The binder, an antibody Fv, covers a surface of short strands, loops and the C-terminal tail of MJ0764, an uncharacterized protein from Methanocaldococcus jannaschii.

Target: MIEKVYEFKRDAKTKVVEKLVNTEHVQINHIVLPRGEQMPKHYSNSYVHLIIIKGEMTLTLEDQEPHNYKEGNIVYVPFNVKMLIQNINSDILEFFVVKAPHPKKLNAPEDPIKCE

Starting binder: VH: QVQLVESGGGVVRPGRSLRLSCAASGFTFRLYRMNWVRQAPGKGLEWVAYIVGEGSIKYYRDSVKGRFTISRDDSKNTLYLQMNSLRTEDTAVYYCARSTLFGFEDYPIQNIIHVWGLGTTVTVSS VL: DIVMTQSPLSLSVTPGEPASISCRSSQSLQDFDGYNELDWYLQKPGHSPQLLIYLGSNRVSGVPDRFSGSGSGTEYTLKISRVEAEDVGVYYCMQHETSRYTFGQGTKLEIK

Folding the sequences together gives this model.
């Protein structure tokens, strides 16, 4: 077949982290966070689009105030931005994380903390 | 070879403006978080501002917020610091500094200030 | 902002003797993943600062193994097991746990 099909878990009521697509061109992850759950705080390792399909995301970038985004929104997070994703306000938060290009395409050529 | 070269320092009176530049070479400038750090004569180091590769993401120390603007031009590999309403307490050597980038699939980015320029001197006096 | 307090502010050390510099933060510098967001710099006389230790305890490649960093949370220590003449300068701790980075006051190391 020319096309490839990726299925994701539907109607989850518990925390889900699925790495669905992992190609040189793009990563797509599926995430479900019950109320009170969050992703680890980290710097974005690619140019990130968060596609919110259920519930409300509380997003904190760097030291700015948290912002809330409901289902039906796509939120862009630039490369190398400190990011915290939480579900504070909804029963279930469900979203996709699209990283393009694949994070390894942005790999720095130098060894960190080494100078040569 | 990674290199940062500052310029644009000088002697000015209080209330005036200066623009500092930092010419970068030897690395993919657009990916790196860039900083300004200053040091007043005989004093310690003081972080001033940083800018992320997405040039709208900027943070400043409180004492310069509203007066100083950090910016970057990725097509010219150049970092800037526009300093307005200068005060005598802004007198310092200003260093351009690059944070690390420690990114690959399984490694988190760290953004540790590692590479420093030689600095450019700003003197604000009557 | 997070206040970084170094002690002592000045050290005079006989060559070959150990030295210890402490750095205390007004808030924990440990991030969600357990990293201590504190680095140590040396500024030799007439030079730009250079990174020695990152994330509390990690030695930069090329830094002599007589330098070591330790600590977590709000208290951090830089140790030099045997001070050499080339170690003269001002040592700074710096935090980057928040977006407004702050340095300690500096500790001047001199040879007695």
């Amino acid at each position: 077949m020319i096309e490839k099909v990726y299925e994701f878990k539907r109607d989850a009521k518990t925390k889900v982290v699925e790495k669905l697509v992992n190609t040189e061109h793009v990563q797509i992850n599926h995430i479900v966070l019950p109320r009170g759950e969050q992703m680890p705080k980290h710097y974005s390792n690619s140019y990130v689009h968060l596609i919110i399909i259920k519930g409300e995301m509380t997003l904190t970038l760097e030291d700015q105030e948290p912002h809330n985004y409901k289902e039906g929104n796509i939120v862009y997070v630039p490369f190398n931005v400190k990011m915290l994703i939480q579900n504070i306000n909804s029963d279930i938060l469900e979203f996709f994380v699209v990283k393009a290009p694949h994070p390894k395409k942005l790999n720095a050529p130098e060894d960190p903390i080494k100078c040569e | 070879q990674v290199q940062l070269v500052e310029s644009g320092g000088g002697v000015v009176r209080p209330g005036r403006s200066l623009r500092l530049s930092c010419a970068a070479s030897g690395f993919t400038f657009r990916l790196y978080r860039m900083n300004w750090v200053r040091q007043a004569p005989g004093k310690g180091l003081e972080w001033v501002a940083y800018i992320v590769g997405e040039g709208s993401i900027k943070y400043y120390r409180d004492s310069v917020k509203g007066r100083f603007t950090i910016s970057r031009d990725d097509s010219k590999n150049t970092l800037y610091l526009q300093m307005n309403s200068l005060r005598t307490e802004d007198t310092a050597v200003y260093y351009c500094a690059r944070s690390t980038l420690f990114g690959f699939e399984d490694y988190p980015i760290q953004n540790i200030i590692h590479v420093w320029g030689l600095g450019t001197t700003v003197t604000v006096s009557s | 902002d997070i206040v970084m307090t170094q002690s002592p502010l000045s050290l005079s050390v006989t060559p070959g003797e150990p030295a210890s510099i402490s750095c205390r933060s007004s808030q924990s510098l440990q991030d969600f993943d357990g990293y201590n967001e504190l680095d140590w710099y040396l500024q030799k006389p007439g030079h730009s600062p250079q990174l020695l230790i990152y994330l509390g305890s990690n030695r930069v490649s090329g830094v002599p193994d007589r330098f070591s960093g330790s600590g977590s949370g709000t208290e951090y220590t830089l140790k030099i097991s045997r001070v050499e003449a080339e170690d003269v300068g001002v040592y700074y701790c710096m935090q980057h746990e928040t977006s407004r980075y702050t340095f300690g006051q500096g500790t001047k190391l001199e040879i007695k």

All structures and binding effects here are computed, not measured. Binder residues carry VH or VL and are numbered sequentially along each chain, without an antibody scheme; unlabelled residues are the target's. Each step edits the baseline, the best design so far.

## Step 1: Along CDR-H3

VH Y107 has no steady partner, VH I109 lies against Y43, N45 and F79, and VH H114 meets I113. Do VH Y107E, I109P and H114D increase binding, decrease it or leave it unchanged?

Prediction: Decreased. The proline trades F79 for N80, the glutamate grazes N45, and the aspartate sits near like-charged D111. Proline may constrain the loop, but no edit is isolated.

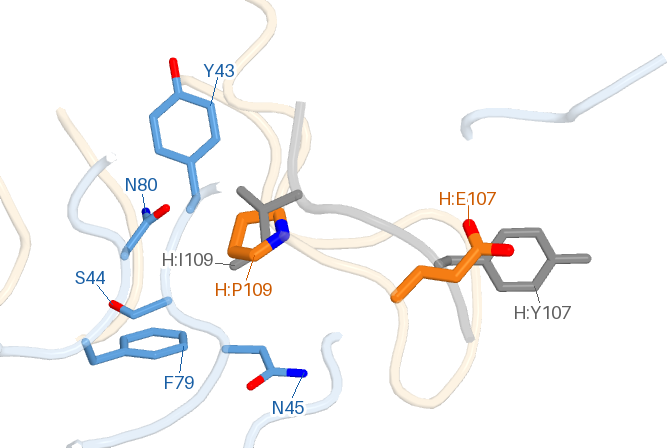
VH I109P and Y107E near Y43, N45 and F79, with old side chains gray, new ones orange and target residues blue. Throughout, dashed lines are the polar contacts of just the one model drawn; only those that persist from model to model count as bonds in the text.

## Step 2: The flanks of CDR-H3

VH T100 and VH H114 touch I113, while VH N111 rests on Y43 and hydrogen-bonds to N80. What consequence do VH T100F, N111F and H114E have?

Prediction: Binding becomes much weaker. No reliable pose emerges; perhaps two rings cannot fit where small polar groups sat.

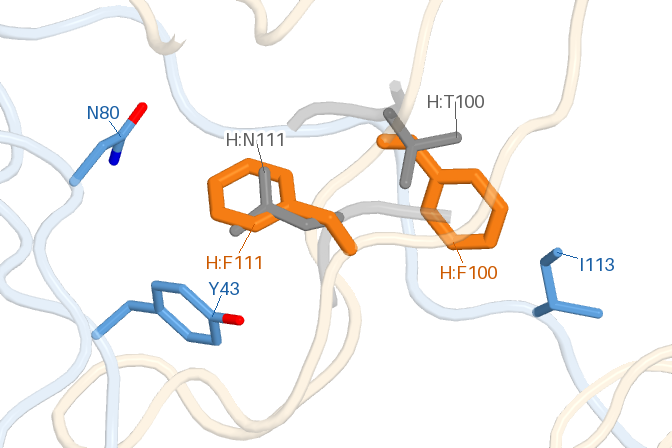
VH N111F and T100F with Y43, N80 and I113.

## Step 3: Arginine in CDR-H2

VH V52 touches N80, VH F102 lacks a steady contact, and VL T98 grazes D63. Good or bad for binding: VH V52R and F102M with VL T98Y?

Prediction: Very bad. The methionine reaches I113 and the tyrosine finds no partner. The arginine engages E62 and the N80 backbone while VH R33 loses both, suggesting that it displaces a better-placed charge.

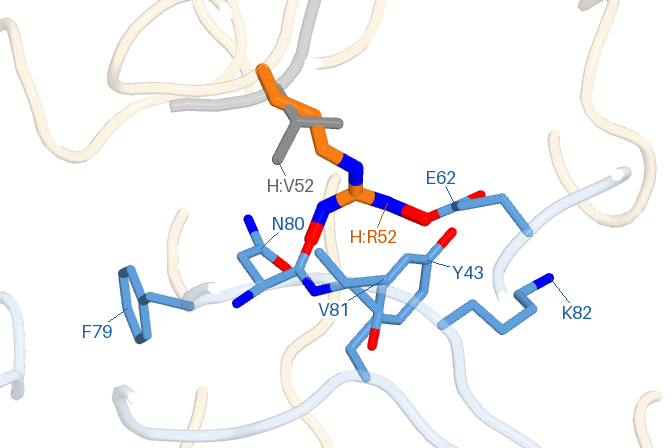
VH V52R among Y43, E62, N80 and V81.

## Step 4: A larger ring

VH Y32 hydrogen-bonds to E110. How would you describe the impact of VH Y32W?

Prediction: Negative, most likely. Tryptophan lies against A108, E110 and D111 without that bond, and may be too bulky for this acidic stretch.

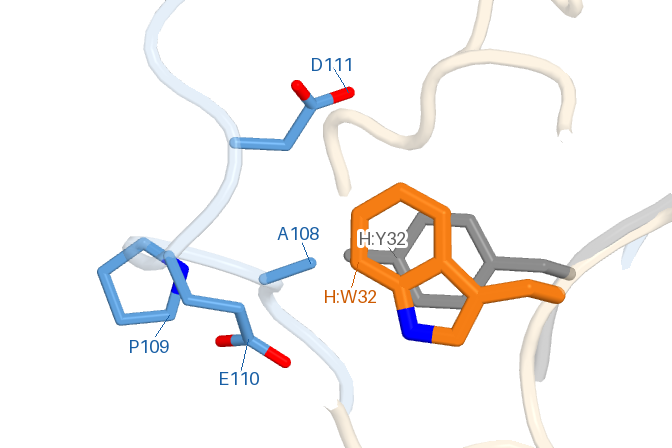
VH Y32W beside A108, E110 and D111.

## Step 5: Three polar positions

VH R33 forms a salt bridge with E62 and bonds to the N80 backbone. VH E105 bonds to the target's H102, and VH N111 engages Y43 and N80. Do VH R33S, E105S and N111L improve recognition?

Prediction: No, recognition worsens sharply. The binder's placement becomes uncertain, plausibly because serine cannot replace the salt bridge and leucine's side chain cannot hydrogen-bond.

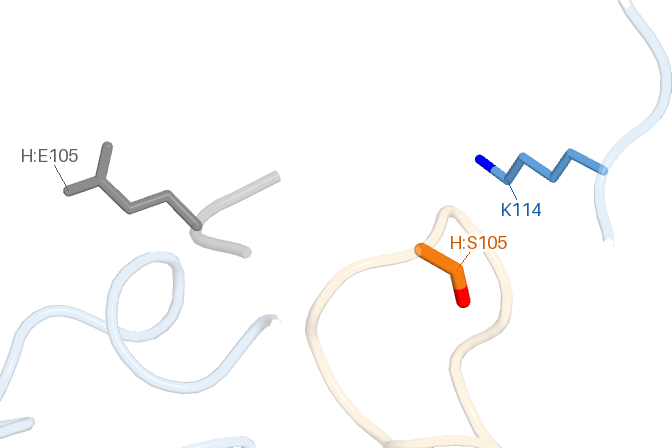
VH E105S and K114, with the old binder laid onto the new pose.

## Step 6: Both third loops

VH L101 touches F79 and A108, VH F104 touches N107, and VL S99 bonds to E62 and D63. Does binding rise, fall or hold with VH L101Y and F104K plus VL S99H?

Prediction: It falls steeply. No dependable pose results. Rings in place of leucine and serine may crowd close-fitting sites.

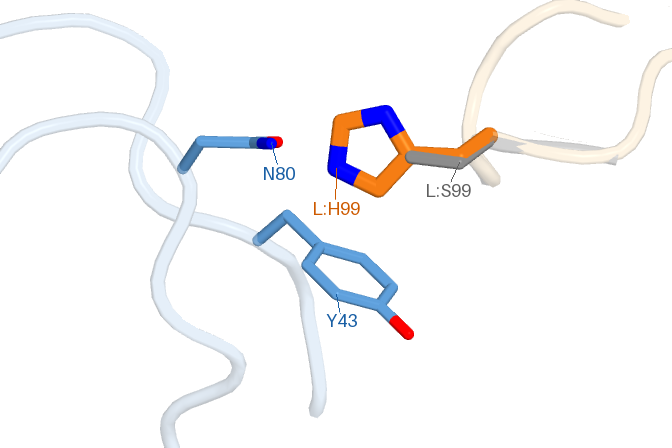
VL S99H with Y43 and N80, the old binder overlaid on the new pose.

## Step 7: Around F79 and N80

VH L31 rests on F79 and VH V52 on N80, while VH F102 has no steady partner. What follows from VH L31F, V52Q and F102L?

Prediction: Binding becomes far weaker. The model cannot place the binder reliably, so crowding around F79 and N80 is only a guess.

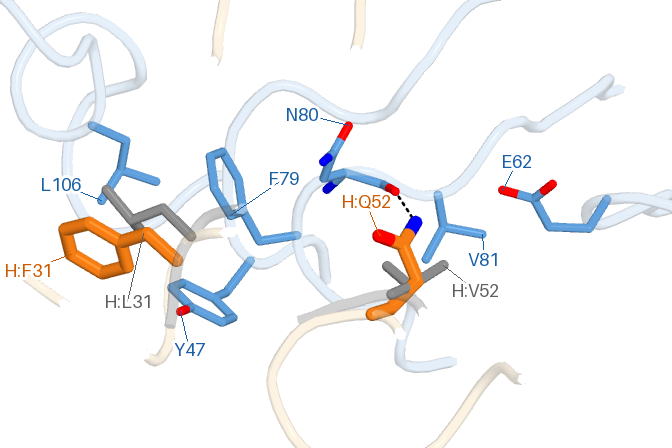
VH L31F and V52Q with F79, N80 and L106.

## Step 8: CDR-H1 and CDR-H3

VH Y32 bonds to E110, while VH P108 and VH Q110 make no lasting contact. Good or bad: VH Y32H, P108F and Q110A?

Prediction: Good, and all three enter the baseline. VH F108 lies on N45 and forms a backbone hydrogen bond with Y43. The histidine only brushes N80 and the alanine Y43, while VH T28 takes up E110. The loops may seat better, though no single edit earns the credit.

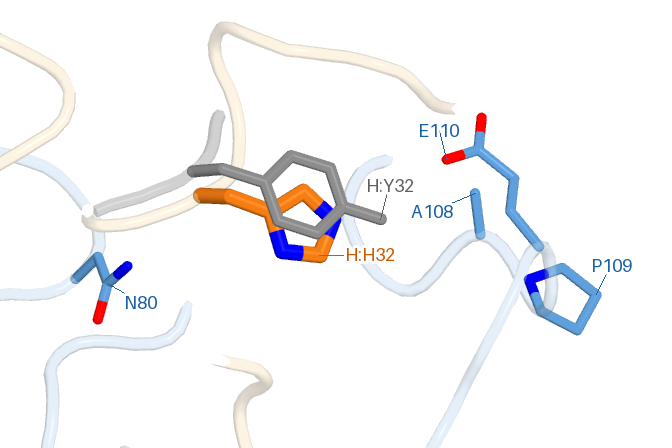
VH Y32H with N80, P109 and E110.

## Step 9: Two arginines

VH R33 holds E62 and N80, VH R98 now pairs with D111, and VH F102 skims I113 and C115. What is the impact of VH R33N, R98H and F102H?

Prediction: Strongly negative, most likely. No trustworthy pose remains, probably because two salt bridges to an acidic surface disappear together.

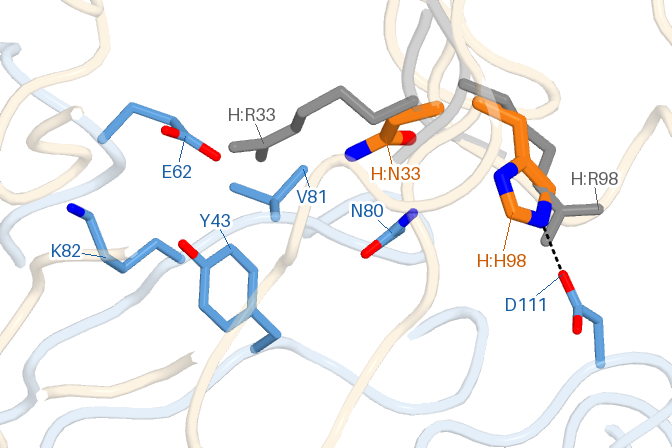
VH R33N and R98H with E62, N80 and D111.

## Step 10: Ring to branch

VH F102 only skims I113 and C115. Does VH F102V improve recognition?

Prediction: Yes, slightly, and the edit joins the baseline. Valine settles against I113, although VL Y54 loses a bond to the C115 backbone. A compact hydrophobic group seems to fit the tail better.

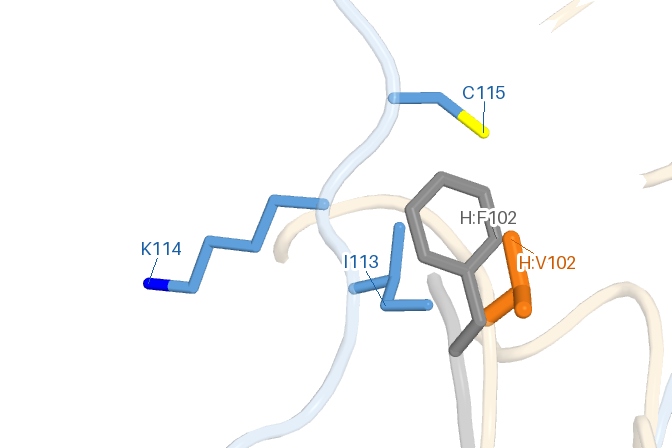
VH F102V beside I113, K114 and C115.

## Step 11: Three separate loops

VH G53 has no steady partner, VH F104 touches C115, and VL D33 touches P40 and bonds to the K41 backbone. Is binding increased, decreased or unchanged by VH G53D and F104S with VL D33N?

Prediction: About unchanged, so the baseline stays. The new aspartate grazes P78, serine releases C115, and asparagine keeps the K41 bond. The lost packing appears dispensable.

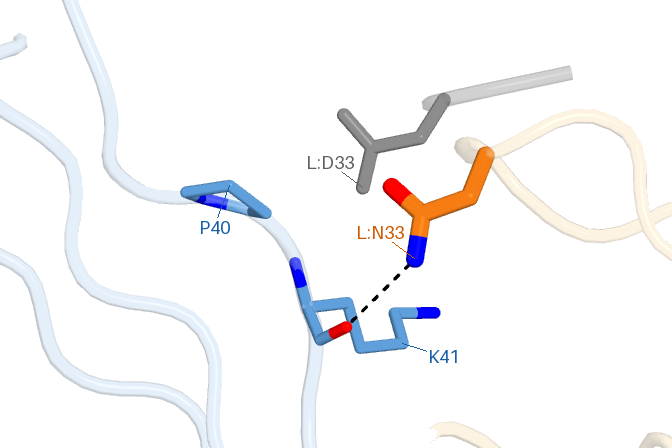
VL D33N beside P40 and K41.

## Step 12: Acid to amide

VL D33 again starts against P40 and K41. What consequence does VL D33N have alone?

Prediction: Essentially none, and the baseline stays. The bond to the K41 backbone persists, so it probably needs no charge.

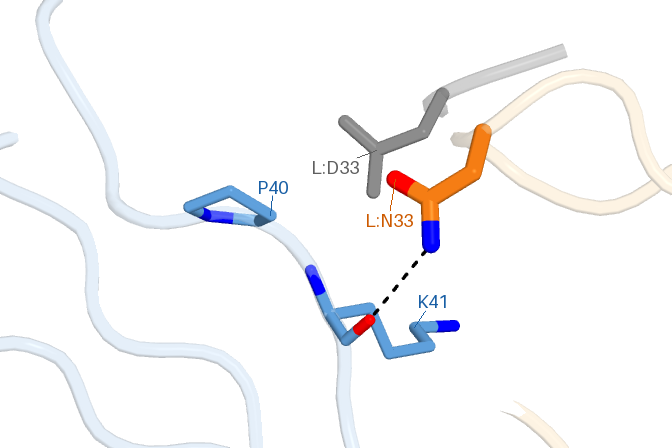
VL D33N with P40 and K41.

## Step 13: Earlier residues revisited

VH H32 brushes N80, P109 and E110, VH V102 meets I113, and VH F108 engages Y43 and N45. Good or bad: VH H32Y, V102F and F108P?

Prediction: Very bad. Tyrosine bonds to E110 again, but VH F102 leaves I113 for the stretch from N107 to D111, and VH P108 lacks the Y43 bond here. Together the edits may change how the tail sits.

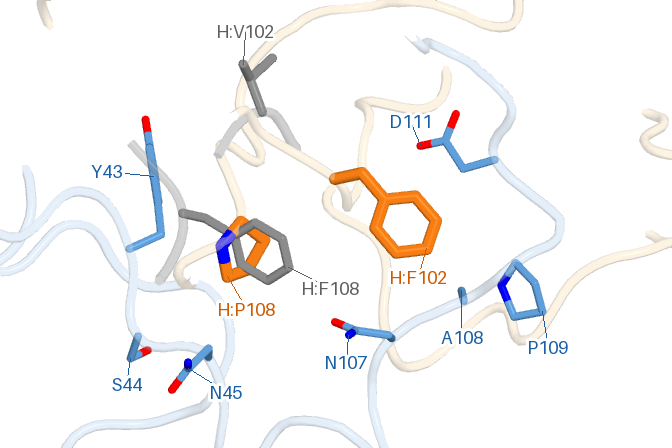
VH F108P and V102F with Y43, N45, N107 and D111.

## Step 14: Both first loops

VH T28 bonds to E110, VH R33 engages Y43, E62 and N80, and VL F32 touches Q38. How would you describe the impact of VH T28K and R33W with VL F32H?

Prediction: Strongly negative, most likely, with no credible pose. Every replacement of VH R33 so far ends this way, which implicates its salt bridge, although other edits always accompany it.

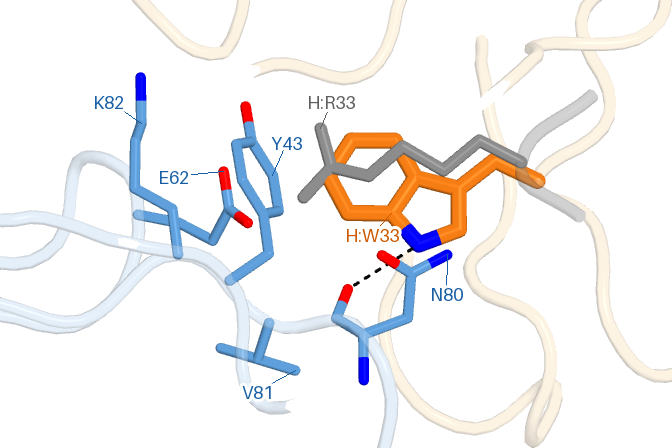
VH R33W with Y43, E62 and N80.

## Step 15: Beside H42 and Y43

VH Y107 lies on H42, VH F108 engages Y43 and N45, and VL D33 meets P40 and K41. Do VH Y107Q and F108P with VL D33N improve recognition?

Prediction: No; recognition is about the same, and the baseline stays. Glutamine bonds to H42, asparagine holds K41, and proline keeps the Y43 backbone bond. That bond apparently does not require phenylalanine.

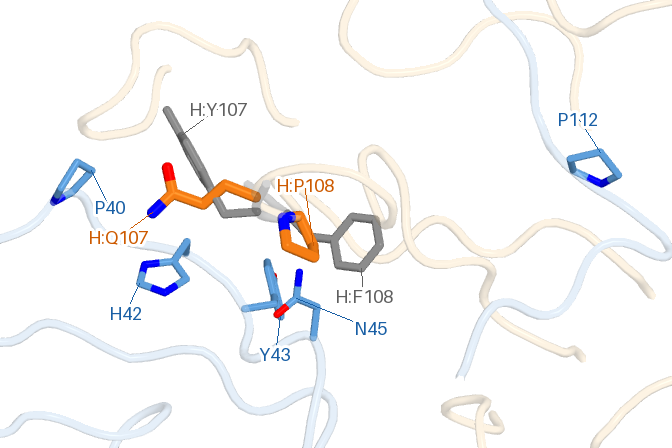
VH F108P and Y107Q with H42, Y43 and N45.

## Step 16: Near the tail and K41

VH F104 touches C115, VH H114 grazes I113, and VL D33 meets P40 and K41. Does binding rise, fall or hold with VH F104S and H114D plus VL D33N?

Prediction: It rises, and all three enter the baseline. Serine skims P112, aspartate skims I113 and asparagine keeps its bond, which explains little. The gain may be indirect, as VH H32 now bonds to E110 and VH R30 to the L106 backbone. Step 11 points toward VH H114D without isolating it.

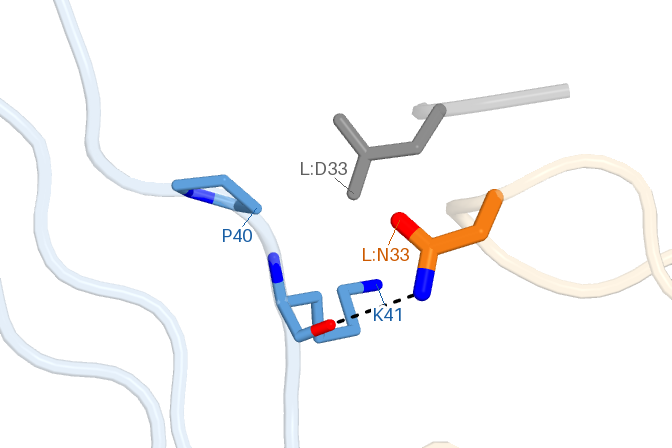
VL D33N next to P40 and K41.

## Step 17: Serine in CDR-L1

VL F32 now rests on K41. What consequence does VL F32S have?

Prediction: Practically none, so the baseline stays. Serine hardly reaches K41, but VL D31 and VL E37 form salt bridges with it, perhaps compensating.

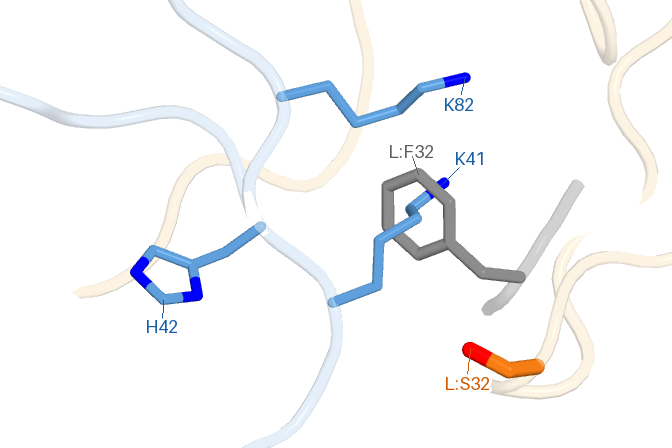
VL F32S with K41, H42 and K82.

## Step 18: Charges facing the tail

VH H32 bonds to E110, VH I57 grazes P78 and V81, and VL Y54 lies on I113 and bonds to the K114 backbone. Good or bad: VH H32R and I57M with VL Y54D?

Prediction: Bad. The pose shifts, with arginine pairing with D111, methionine brushing E62 through Q64, and aspartate pairing with K114 close to like-charged E116. The new salt bridges apparently cannot repay the lost E110 and I113 contacts.

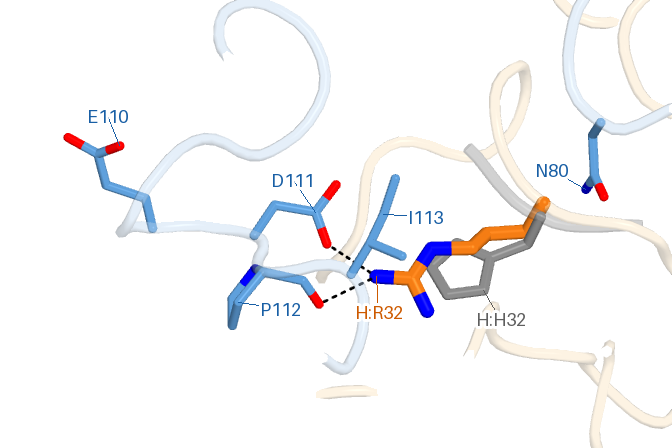
VH H32R with E110, D111 and P112.

## Step 19: An added hydroxyl

VH F108 bonds to Y43 through its backbone and touches N45, N107 and P112. What is the impact of VH F108Y?

Prediction: Negative, most likely. Tyrosine keeps Y43 and N45 but bonds to the A108 and P109 backbones, while VH T28 loses E110 and VH R30 loses L106. The hydroxyl may draw the tail into a poorer arrangement.

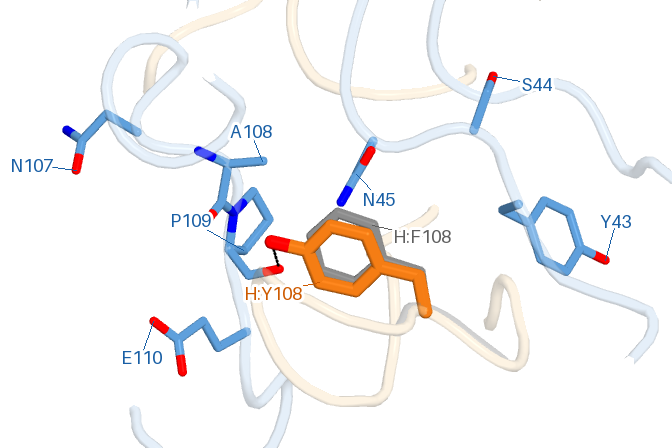
VH F108Y with Y43, N45, A108 and P109.

## What this target wants

The best design of the series is the baseline from step 16, predicted to bind far better than the start, with a confidently modelled interface. It carries VH Y32H, F102V, F104S, P108F, Q110A and H114D, plus VL D33N.

Final binder: VH: QVQLVESGGGVVRPGRSLRLSCAASGFTFRLHRMNWVRQAPGKGLEWVAYIVGEGSIKYYRDSVKGRFTISRDDSKNTLYLQMNSLRTEDTAVYYCARSTLVGSEDYFIANIIDVWGLGTTVTVSS VL: DIVMTQSPLSLSVTPGEPASISCRSSQSLQDFNGYNELDWYLQKPGHSPQLLIYLGSNRVSGVPDRFSGSGSGTEYTLKISRVEAEDVGVYYCMQHETSRYTFGQGTKLEIK

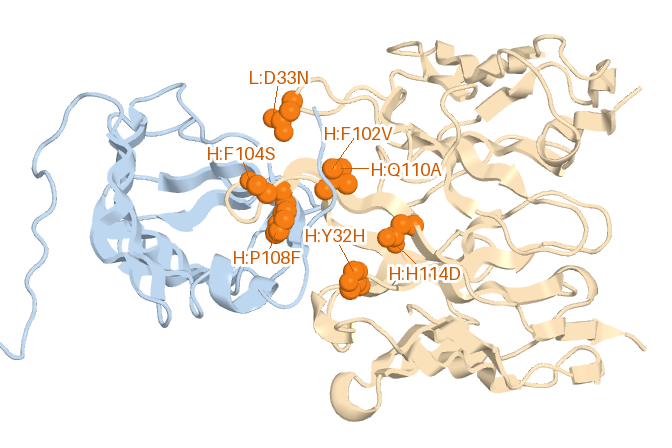
The final complex, target pale blue and binder pale orange, with side chains that differ from the start as orange spheres.

The predictions favor a polar network around E62, D63 and N80: arginine at VH 33, tyrosine at VH 50, asparagine at VH 111 and serine at VL 99. Beside it, modest aliphatic side chains at VH 31, 52 and 101 cover F79 and N80, and the backbone of VH 108 pairs with Y43.

Along the tail, they favor histidine at VH 32 facing E110, with compact valine at VH 102 and tyrosine at VL 54 against I113. VL 32 and VL 33 tolerate the changes tried alone.

They disfavor tryptophan at VH 32 and tyrosine at VH 108. Less directly, combined edits argue against removing VH R33, setting a rival arginine beside it, enlarging residues around N80, or trading packing on I113 for charge.